# Computed Effects of Sequence Changes in a Minibinder Against an OsmC Family Peroxiredoxin

The target is a bacterial OsmC family peroxiredoxin; the sequence shown may be one domain of it.

Target sequence: MSQAQPTGLKISGRSVGPLSMVMHHGPSGATIQTTPPVDNGGDGSSFSPTDLCAASLGACASTIILLAAQRHQIPLAGITFDLVKQMNQSPRRLGRLIVTYVLDTDCTEESFAVLVAAGRACPVRLTLGPDVLVEERYVRASDPAERTSP

Starting binder sequence: DEEEEEERVIRKMRAFINLSIEDFADALGVDDDNDYYDEREFERLARLYFEVFADYLKRNYSGFSRSAIEYAEERFEEEMRDALEEYLRRRRQ

Modelled complex:
Amino acid sequence: MSQAQPTGLKISGRSVGPLSMVMHHGPSGATIQTTPPVDNGGDGSSFSPTDLCAASLGACASTIILLAAQRHQIPLAGITFDLVKQMNQSPRRLGRLIVTYVLDTDCTEESFAVLVAAGRACPVRLTLGPDVLVEERYVRASDPAERTSP
Amino acid sequence: DEEEEEERVIRKMRAFINLSIEDFADALGVDDDNDYYDEREFERLARLYFEVFADYLKRNYSGFSRSAIEYAEERFEEEMRDALEEYLRRRRQ
Repeated sequence: MSQAQPTGLKISGRSVGPLSMVMHHGPSGATIQTTPPVDNGGDGSSFSPTDLCAASLGACASTIILLAAQRHQIPLAGITFDLVKQMNQSPRRLGRLIVTYVLDTDCTEESFAVLVAAGRACPVRLTLGPDVLVEERYVRASDPAERTSP
Repeated sequence: DEEEEEERVIRKMRAFINLSIEDFADALGVDDDNDYYDEREFERLARLYFEVFADYLKRNYSGFSRSAIEYAEERFEEEMRDALEEYLRRRRQ
């Protein structure tokens, strides 16, 4: 066994083609590929790195909500989300993430609030600094007026 | 009257907190093996939970005044702390 190996999850990556990266998830061997967006020199054929950062918010909150629903035995058939990423221009960084989560559930309003609170406190949300403005809505699948994306 | 409204808000608040405490503890990173937490992170998380609770009250209980919501806001952090300490105590027994 090698000494001096850091403990923690290993992610590796390498460049492929002109501007793409392929990243490997150490424990599973799964891969993700990125390319720059069209407005920054890419062909827009895949997620950009900042798209992955934005998508991770939606995925993280959804995952935490699913886990909370299992813990509390709250019926939850599924979650979808729609997210709009807006870049800040000076400096170029994520500026605003506008996300609507649709929860397919008939649970009580109290249980719904419990799920929403868990999602708002997900690790990715807590990791994003205060300069990234997160605007989030949580709605039920049965509420068509609330499902409209920003 | 105002005292009755405050009692109703506290009852609702405690119910919400008790339902949420396991999720809150996970988010804060405390468990049987680690009871340390940063006070600023506690305050941040408690504020996030209060915002959800306040919105839930406003959407579902038209009888609560603005002063009742402010009363809950002033007490939410302390109630969450008390619930967390009780939750951790029970897990260690």

All structures and binding outcomes reported here are computed by a structure prediction model; none has been measured in an assay.

## 1. Val9Ile, Asp32Pro, Val52Ala and Glu73Lys

Tagged Val9Ile, Asp32Pro, Val52Ala and Glu73Lys, the binder is now predicted to bind the target less readily. Positions 9, 32 and 73 have no steady target contact before or after. On helix 2, Val52 packs on target Ala113, Val116 and Ala117; Ala52 keeps only the last two. The smaller side chain probably fills this apolar patch less well, though the four changes are not separated. The parent remains the starting design.

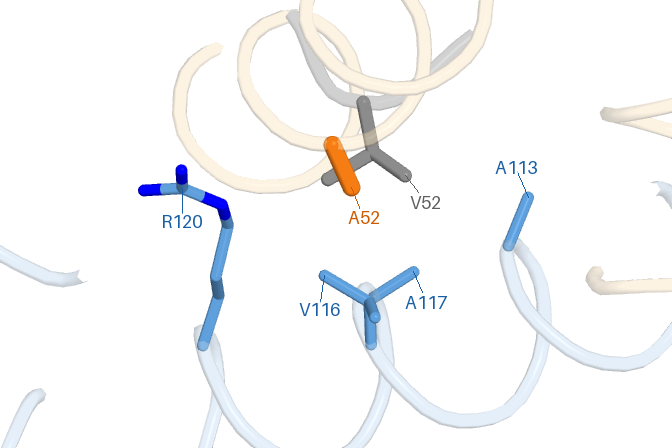
Close-up of Val52Ala, with the old side chain gray, the new one orange and target residues Ala113, Val116, Ala117 and Arg120 blue. Only one of the repeated predictions is pictured each time, with dashes for its possible hydrogen bonds; some don't hold up in repeat predictions, and the text doesn't count them.

## 2. Ala15Arg, Leu19Ile, Leu45Met and Tyr56Asn

The predicted affinity of the Ala15Arg, Leu19Ile, Leu45Met and Tyr56Asn variant for the target decreases. On helix 1, Arg15 gains a salt bridge with target Glu110, which Ala15 scarcely reaches, and Ile19 keeps the packing of Leu19 on Glu110 and Val114. On helix 2, Met45 loses Ala121 but keeps Leu126, while Asn56 keeps Ala113 but loses the packing of Tyr56 on Glu109 and Glu110. The lost packing may outweigh the new salt bridge. The parent is unchanged.

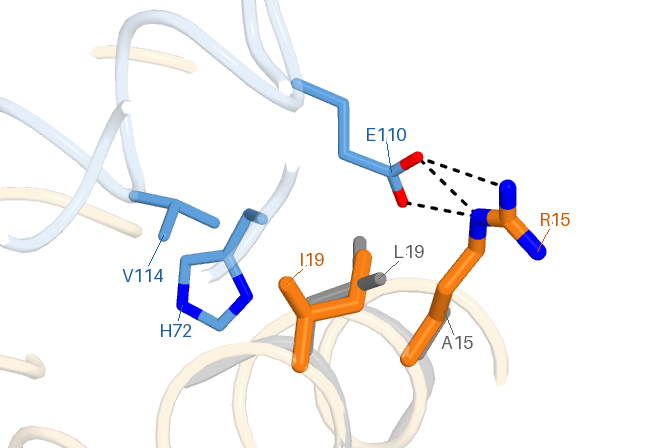
Close-up of Leu19Ile and Ala15Arg, with target residues His72, Glu110 and Val114.

## 3. Asp23Thr, Arg44Trp, Leu45Phe and Leu48Trp

Here is what Asp23Thr, Arg44Trp, Leu45Phe and Leu48Trp do to this binder: they are predicted to lower affinity by a large margin. In the parent, Asp23 on helix 1 forms a salt bridge with target Arg71 and a hydrogen bond to His72. On helix 2, Arg44 bonds to the backbone of Arg125 and Leu126, Leu45 packs on Ala121 and Leu126, and Leu48 lies at the edge of the contact. The model does not place the variant reliably, so its new contacts cannot be read. Losing the negative charge of Asp23 opposite Arg71 may contribute. The parent stands.

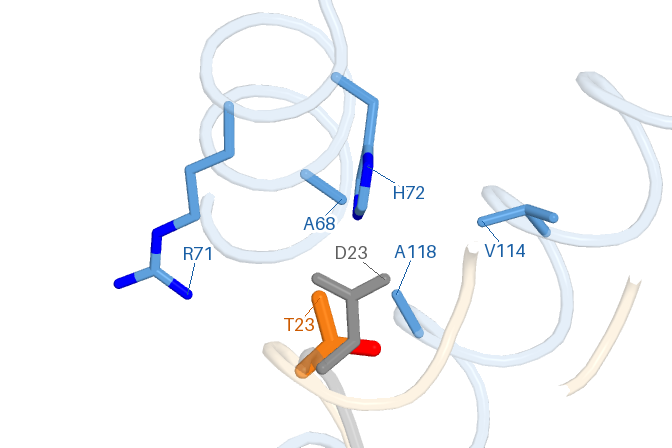
Close-up of Asp23Thr, with target residues Ala68, Arg71, His72, Val114 and Ala118.

## 4. Ala15Arg

It seems that Ala15Arg, when placed in the parent, is favorable to binding in the prediction. Position 15 is on helix 1, where the alanine only grazes target Glu110. The arginine packs on Glu110 and forms a salt bridge with it. A long, positive side chain facing an acidic residue plausibly accounts for the gain, since this is the only change. Arg15 is carried forward, and the variant becomes the parent.

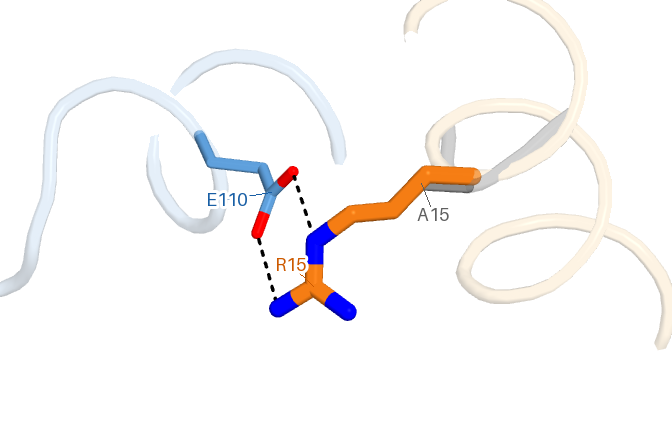
Close-up of Ala15Arg, with target residue Glu110.

## 5. Phe64Ile

With Phe64Ile, the binder is predicted to hold the target about as firmly as the parent does. Position 64 is in a loop, and neither the phenylalanine nor the isoleucine makes steady contact with the target. Replacing an aromatic side chain with a smaller apolar one therefore leaves the interface essentially untouched, consistent with the outcome. The parent keeps Phe64.

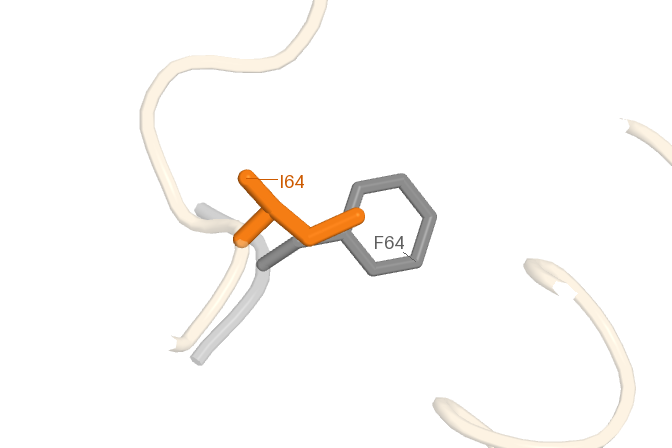
Close-up of Phe64Ile, where no target residue is close enough to be drawn.

## 6. Leu19Asn, Glu22Gly, Arg44Gln and Tyr49Phe

The effect of Leu19Asn, Glu22Gly, Arg44Gln and Tyr49Phe on predicted binding is strongly negative. On helix 1, Asn19 replaces leucine's packing on target Glu110 and Val114 with a hydrogen bond to Glu110, and Gly22 loses the salt bridge of Glu22 with Arg71. On helix 2, Gln44 loses arginine's contacts with Leu126, whereas Phe49 still packs on Ala117 as Tyr49 does. Binder Phe16 also loses Val114. The combined loss of apolar packing and charge pairing is a likely reason, with no single change isolated. The parent is retained.

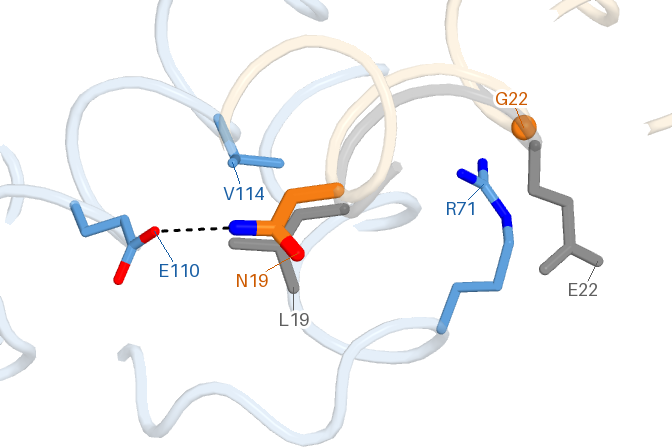
Close-up of Leu19Asn and Glu22Gly, with target residues Arg71, Glu110 and Val114.

## 7. Tyr56Asp

Tagged Tyr56Asp, the binder is now predicted to bind the target less readily. Tyr56, on helix 2, packs on target Glu109, Glu110 and Ala113. Asp56 keeps only the packing on Ala113 and places its negative charge near that of Glu109. Binder Asn60 gains a hydrogen bond to Glu109, while Asp23 loses its packing on Ala118. Repulsion between like charges, together with the loss of the large aromatic ring, probably explains the decline. Tyr56 stays in the parent.

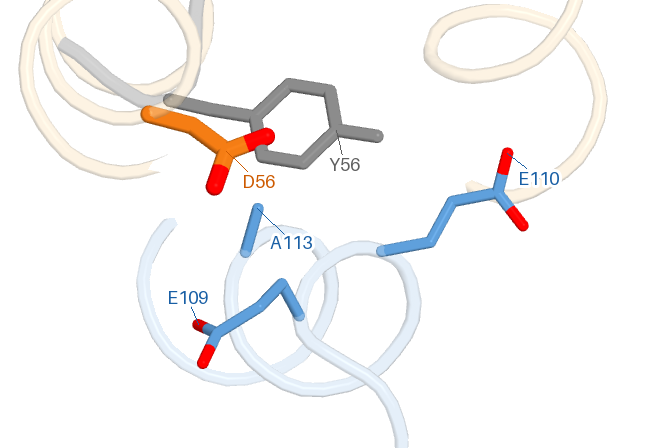
Close-up of Tyr56Asp, with target residues Glu109, Glu110 and Ala113.

## 8. Leu19Ile, Glu51Asp, Val52Ile and Tyr56Gln

The predicted affinity of the Leu19Ile, Glu51Asp, Val52Ile and Tyr56Gln variant for the target decreases greatly. On helix 1, Ile19 keeps Val114 but loses the packing on Glu110, and its backbone bonds to His72. On helix 2, Asp51 loses the salt bridge of Glu51 with Arg120, Ile52 keeps every contact of Val52, and Gln56 retains only Ala113 from tyrosine's packing. Asn60 again gains a hydrogen bond to Glu109, and Asp23 loses Ala118. Reduced packing at position 56 may contribute, but the changes are not separated. The parent is unchanged.

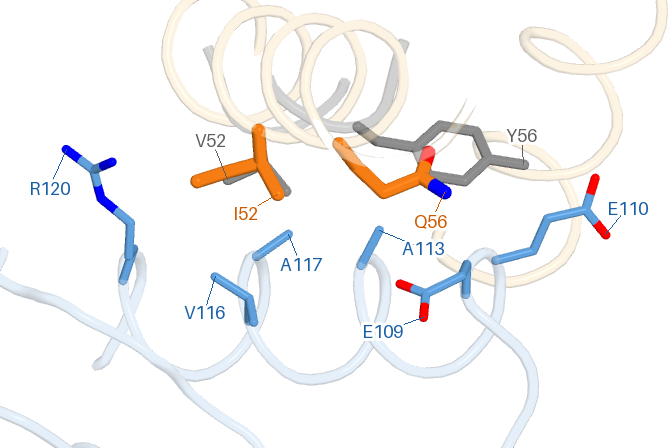
Close-up of Val52Ile and Tyr56Gln, with target residues Glu109, Glu110, Ala113, Val116, Ala117 and Arg120.

## 9. Phe16Tyr, Ser20Asp, Glu22Asp and Arg44Asn

Here is what Phe16Tyr, Ser20Asp, Glu22Asp and Arg44Asn do to this binder: they are predicted to lower affinity sharply. On helix 1, Phe16 packs on target Ala113 and Val114, but Tyr16 has only marginal contact with Ala113 and Ala117. Asp20, like Ser20, makes only slight contact. Asp22 keeps the salt bridge with Arg71. On helix 2, Asn44 loses arginine's contacts with Leu126, and Asp23 no longer packs on Ala118. Weaker apolar packing around position 16 is one plausible cause among several. The parent stands.

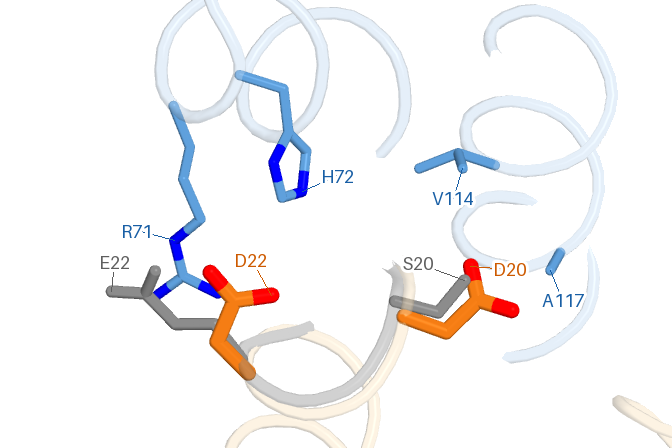
Close-up of Glu22Asp and Ser20Asp, with target residues Arg71, His72, Val114 and Ala117.

## 10. Arg59Lys

It seems that Arg59Lys, when placed in the parent, is close to inconsequential for predicted binding. Position 59 is on helix 2, but neither side chain has a steady target contact. The change also preserves the positive charge, so little difference would be expected. The parent keeps Arg59.

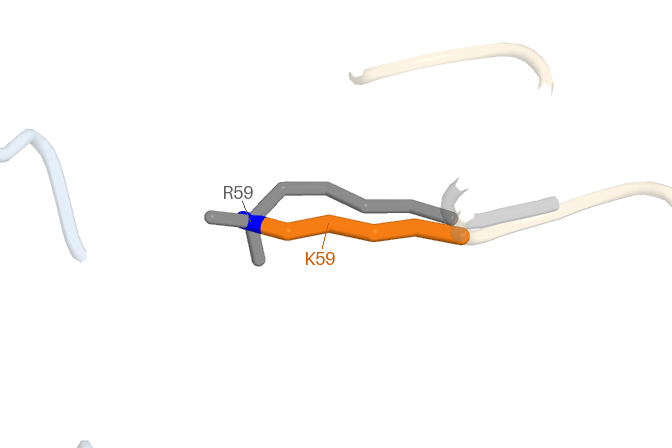
Close-up of Arg59Lys, where no target residue is close enough to be drawn.

## 11. Ser20Tyr

With Ser20Tyr, the binder is predicted to hold the target far less firmly. Ser20, on helix 1, only brushes target Val114. Tyr20 packs on Val114 and Ala117, yet binder Phe16 loses its packing on Val114 and Asp23 loses Ala118. The bulky ring probably disturbs neighboring contacts worth more than those it adds. Ser20 remains in the parent.

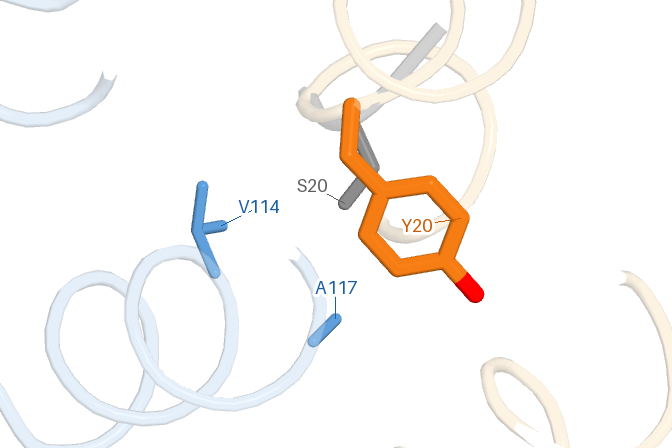
Close-up of Ser20Tyr, with target residues Val114 and Ala117.

## 12. Leu19Trp, Tyr49Ser, Val52Met and Tyr56Leu

The effect of Leu19Trp, Tyr49Ser, Val52Met and Tyr56Leu on predicted binding is strongly negative. In the parent, Leu19 on helix 1 packs on target Glu110 and Val114. On helix 2, Tyr49 packs on Ala117, Val52 on Ala113, Val116, Ala117 and Arg120, and Tyr56 on Glu109, Glu110 and Ala113. The variant's placement is too uncertain to show what replaces these contacts. Changing the size of four packed side chains at once may be poorly tolerated. The parent is retained.

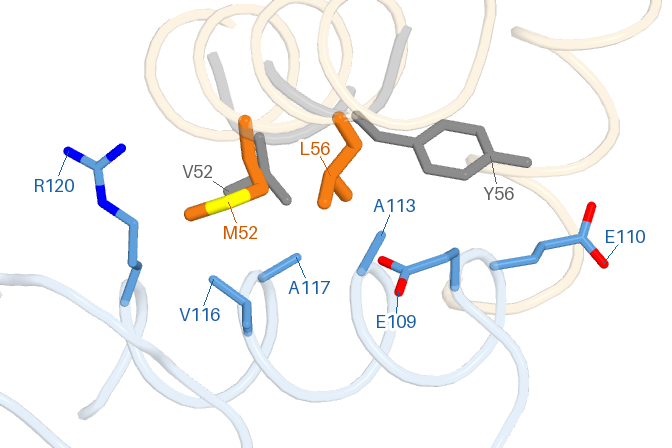
Close-up of Val52Met and Tyr56Leu, with the variant laid onto the earlier design's pose and target residues Glu109, Glu110, Ala113, Val116, Ala117 and Arg120.

## 13. Tyr36Glu, Leu48Ile, Arg59Lys and Phe64Ile

Tagged Tyr36Glu, Leu48Ile, Arg59Lys and Phe64Ile, the binder is now predicted to bind the target more readily. Loop positions 36 and 64 and helix 2 position 59 have no steady target contact before or after. Ile48, also on helix 2, packs on target Arg120 just as Leu48 does. Asp23 loses Ala118 and Val52 loses Arg120, so the contacts do not explain the gain. Arg59Lys and Phe64Ile each had little effect alone; Tyr36Glu and Leu48Ile are untested singly. All four changes are carried forward with Arg15 in the new parent.

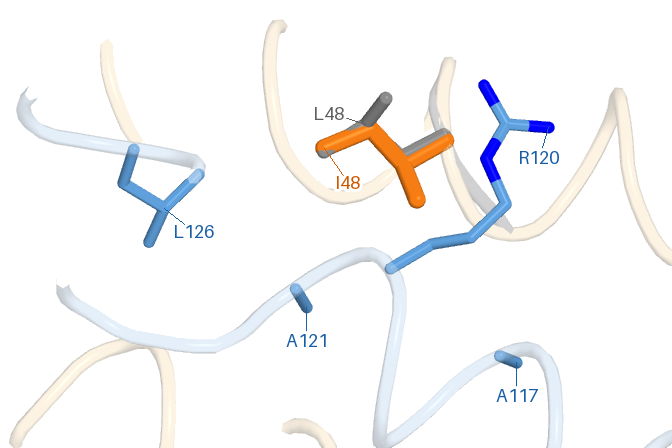
Close-up of Leu48Ile, with target residues Ala117, Arg120, Ala121 and Leu126.

## 14. Leu19Tyr, Glu22Arg, Leu45Gln and Tyr49Arg

The predicted affinity of the Leu19Tyr, Glu22Arg, Leu45Gln and Tyr49Arg variant for the target decreases greatly. In the parent, Leu19 packs on target Glu110 and Val114, and Glu22 forms a salt bridge with Arg71, both from helix 1. From helix 2, Leu45 packs on Leu126 and Tyr49 on Ala117. No reliable placement is available for the variant. Arg22 would put a positive charge where the parent pairs a negative one with Arg71, a likely contributor. The parent is unchanged.

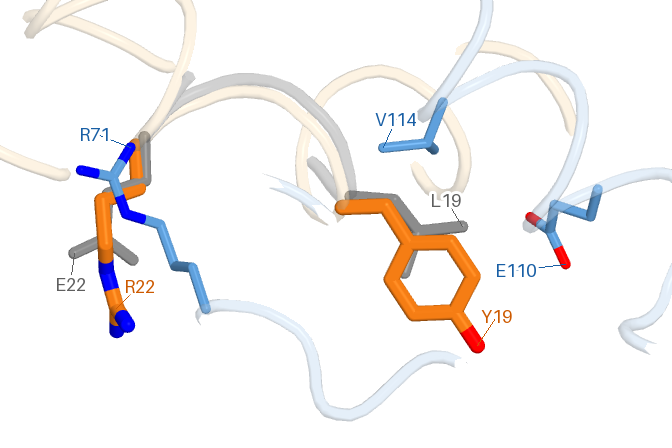
Close-up of Leu19Tyr and Glu22Arg, with target residues Arg71, Glu110 and Val114.

## 15. Phe16Asp, Ile48Ser, Tyr49Trp and Val52Phe

Here is what Phe16Asp, Ile48Ser, Tyr49Trp and Val52Phe do to this binder: they are predicted to lower affinity by a large margin. In the parent, Phe16 on helix 1 packs on target Ala113 and Val114. On helix 2, Ile48 packs on Arg120, Tyr49 on Ala117, and Val52 on Ala113, Val116 and Ala117. The variant's pose is too uncertain for its contacts to be described. A charged aspartate is probably a poor substitute for phenylalanine against an apolar surface. The parent stands.

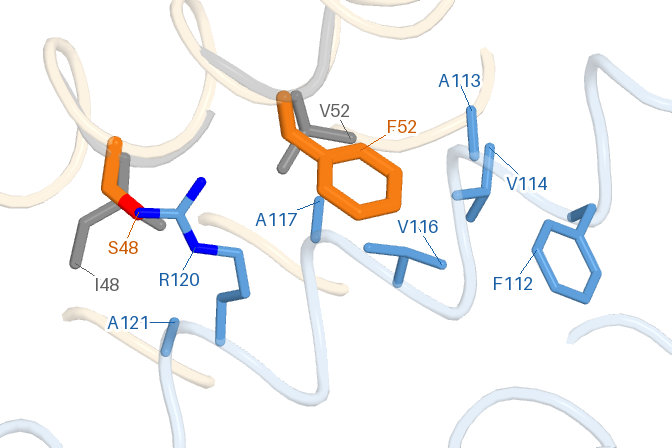
Close-up of Val52Phe and Ile48Ser, with the variant laid onto the earlier design's pose and target residues Phe112, Ala113, Val114, Val116, Ala117, Arg120 and Ala121.

## 16. Glu5Gln, Ile10Met, Asp82Glu and Tyr87Leu

It seems that Glu5Gln, Ile10Met, Asp82Glu and Tyr87Leu, when placed in the parent, are together nearly inconsequential for predicted binding. Positions 5 and 10 are on helix 1, and 82 and 87 on helix 3. None has a steady target contact before or after, which fits the small effect. The parent keeps its original residues.

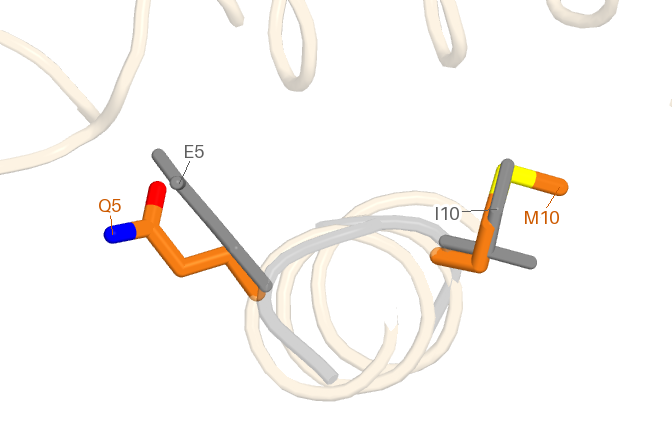
Close-up of Glu5Gln and Ile10Met, where no target residue is close enough to be drawn.

## 17. Glu51Ala

With Glu51Ala, the binder is predicted to hold the target about as firmly as before. Glu51, on helix 2, forms a salt bridge with target Arg120; Ala51 makes no steady contact. The lost charge pair apparently contributes little in this setting. The parent keeps Glu51 and is the best design overall: the start plus Ala15Arg, Tyr36Glu, Leu48Ile, Arg59Lys and Phe64Ile. It is predicted to bind far better than the start.

Final binder sequence: DEEEEEERVIRKMRRFINLSIEDFADALGVDDDNDEYDEREFERLARIYFEVFADYLKKNYSGISRSAIEYAEERFEEEMRDALEEYLRRRRQ

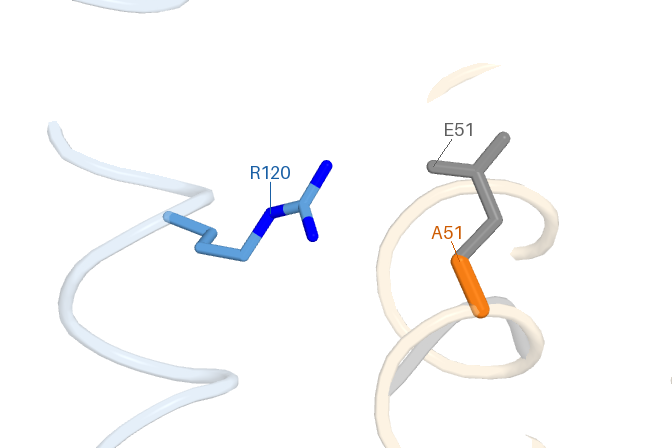
Close-up of Glu51Ala, with target residue Arg120.



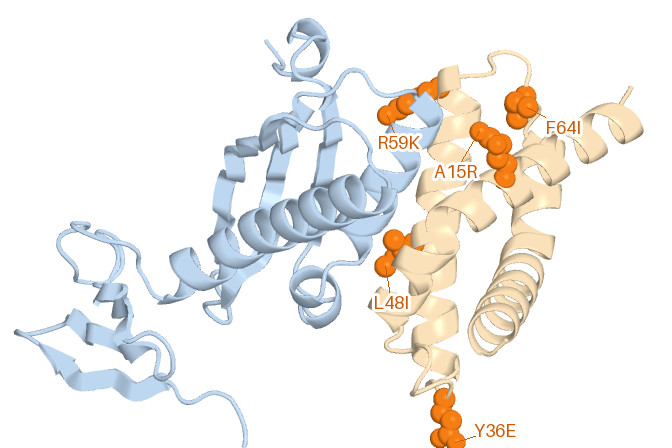
The whole final complex, with the target pale blue, the binder pale orange and the side chains that differ from the start shown as orange spheres.

## What this target wants from a binder

The predictions favor two binder helices that combine apolar packing with matched charge. On helix 1, Arg15 suits target Glu110, the clearest single gain. Phe16 and Leu19 supply apolar packing near Ala113 and Val114; their replacements fare worse, but always in combination. Position 20 favors a small residue, as tyrosine alone is strongly unfavorable. Acidic residues at 22, 23 and 26 suit Arg71, although 26 is never varied and the others change only in groups.

On helix 2, Tyr56 is favored over aspartate, which sits poorly beside Glu109. Val52, Tyr49 and Leu45 pack on the target's apolar surface, and Arg44 reaches the Leu126 backbone; the evidence for keeping them is less direct because their changes are grouped. Glu51 appears dispensable despite its salt bridge.

What to avoid is bulk at position 20, negative charge near Glu109 and, more tentatively, positive charge near Arg71. Positions without target contact, such as 59 and 64, tolerate the substitutions tried, but the combined gain that includes Tyr36Glu and Leu48Ile shows that visible contacts do not explain every predicted improvement.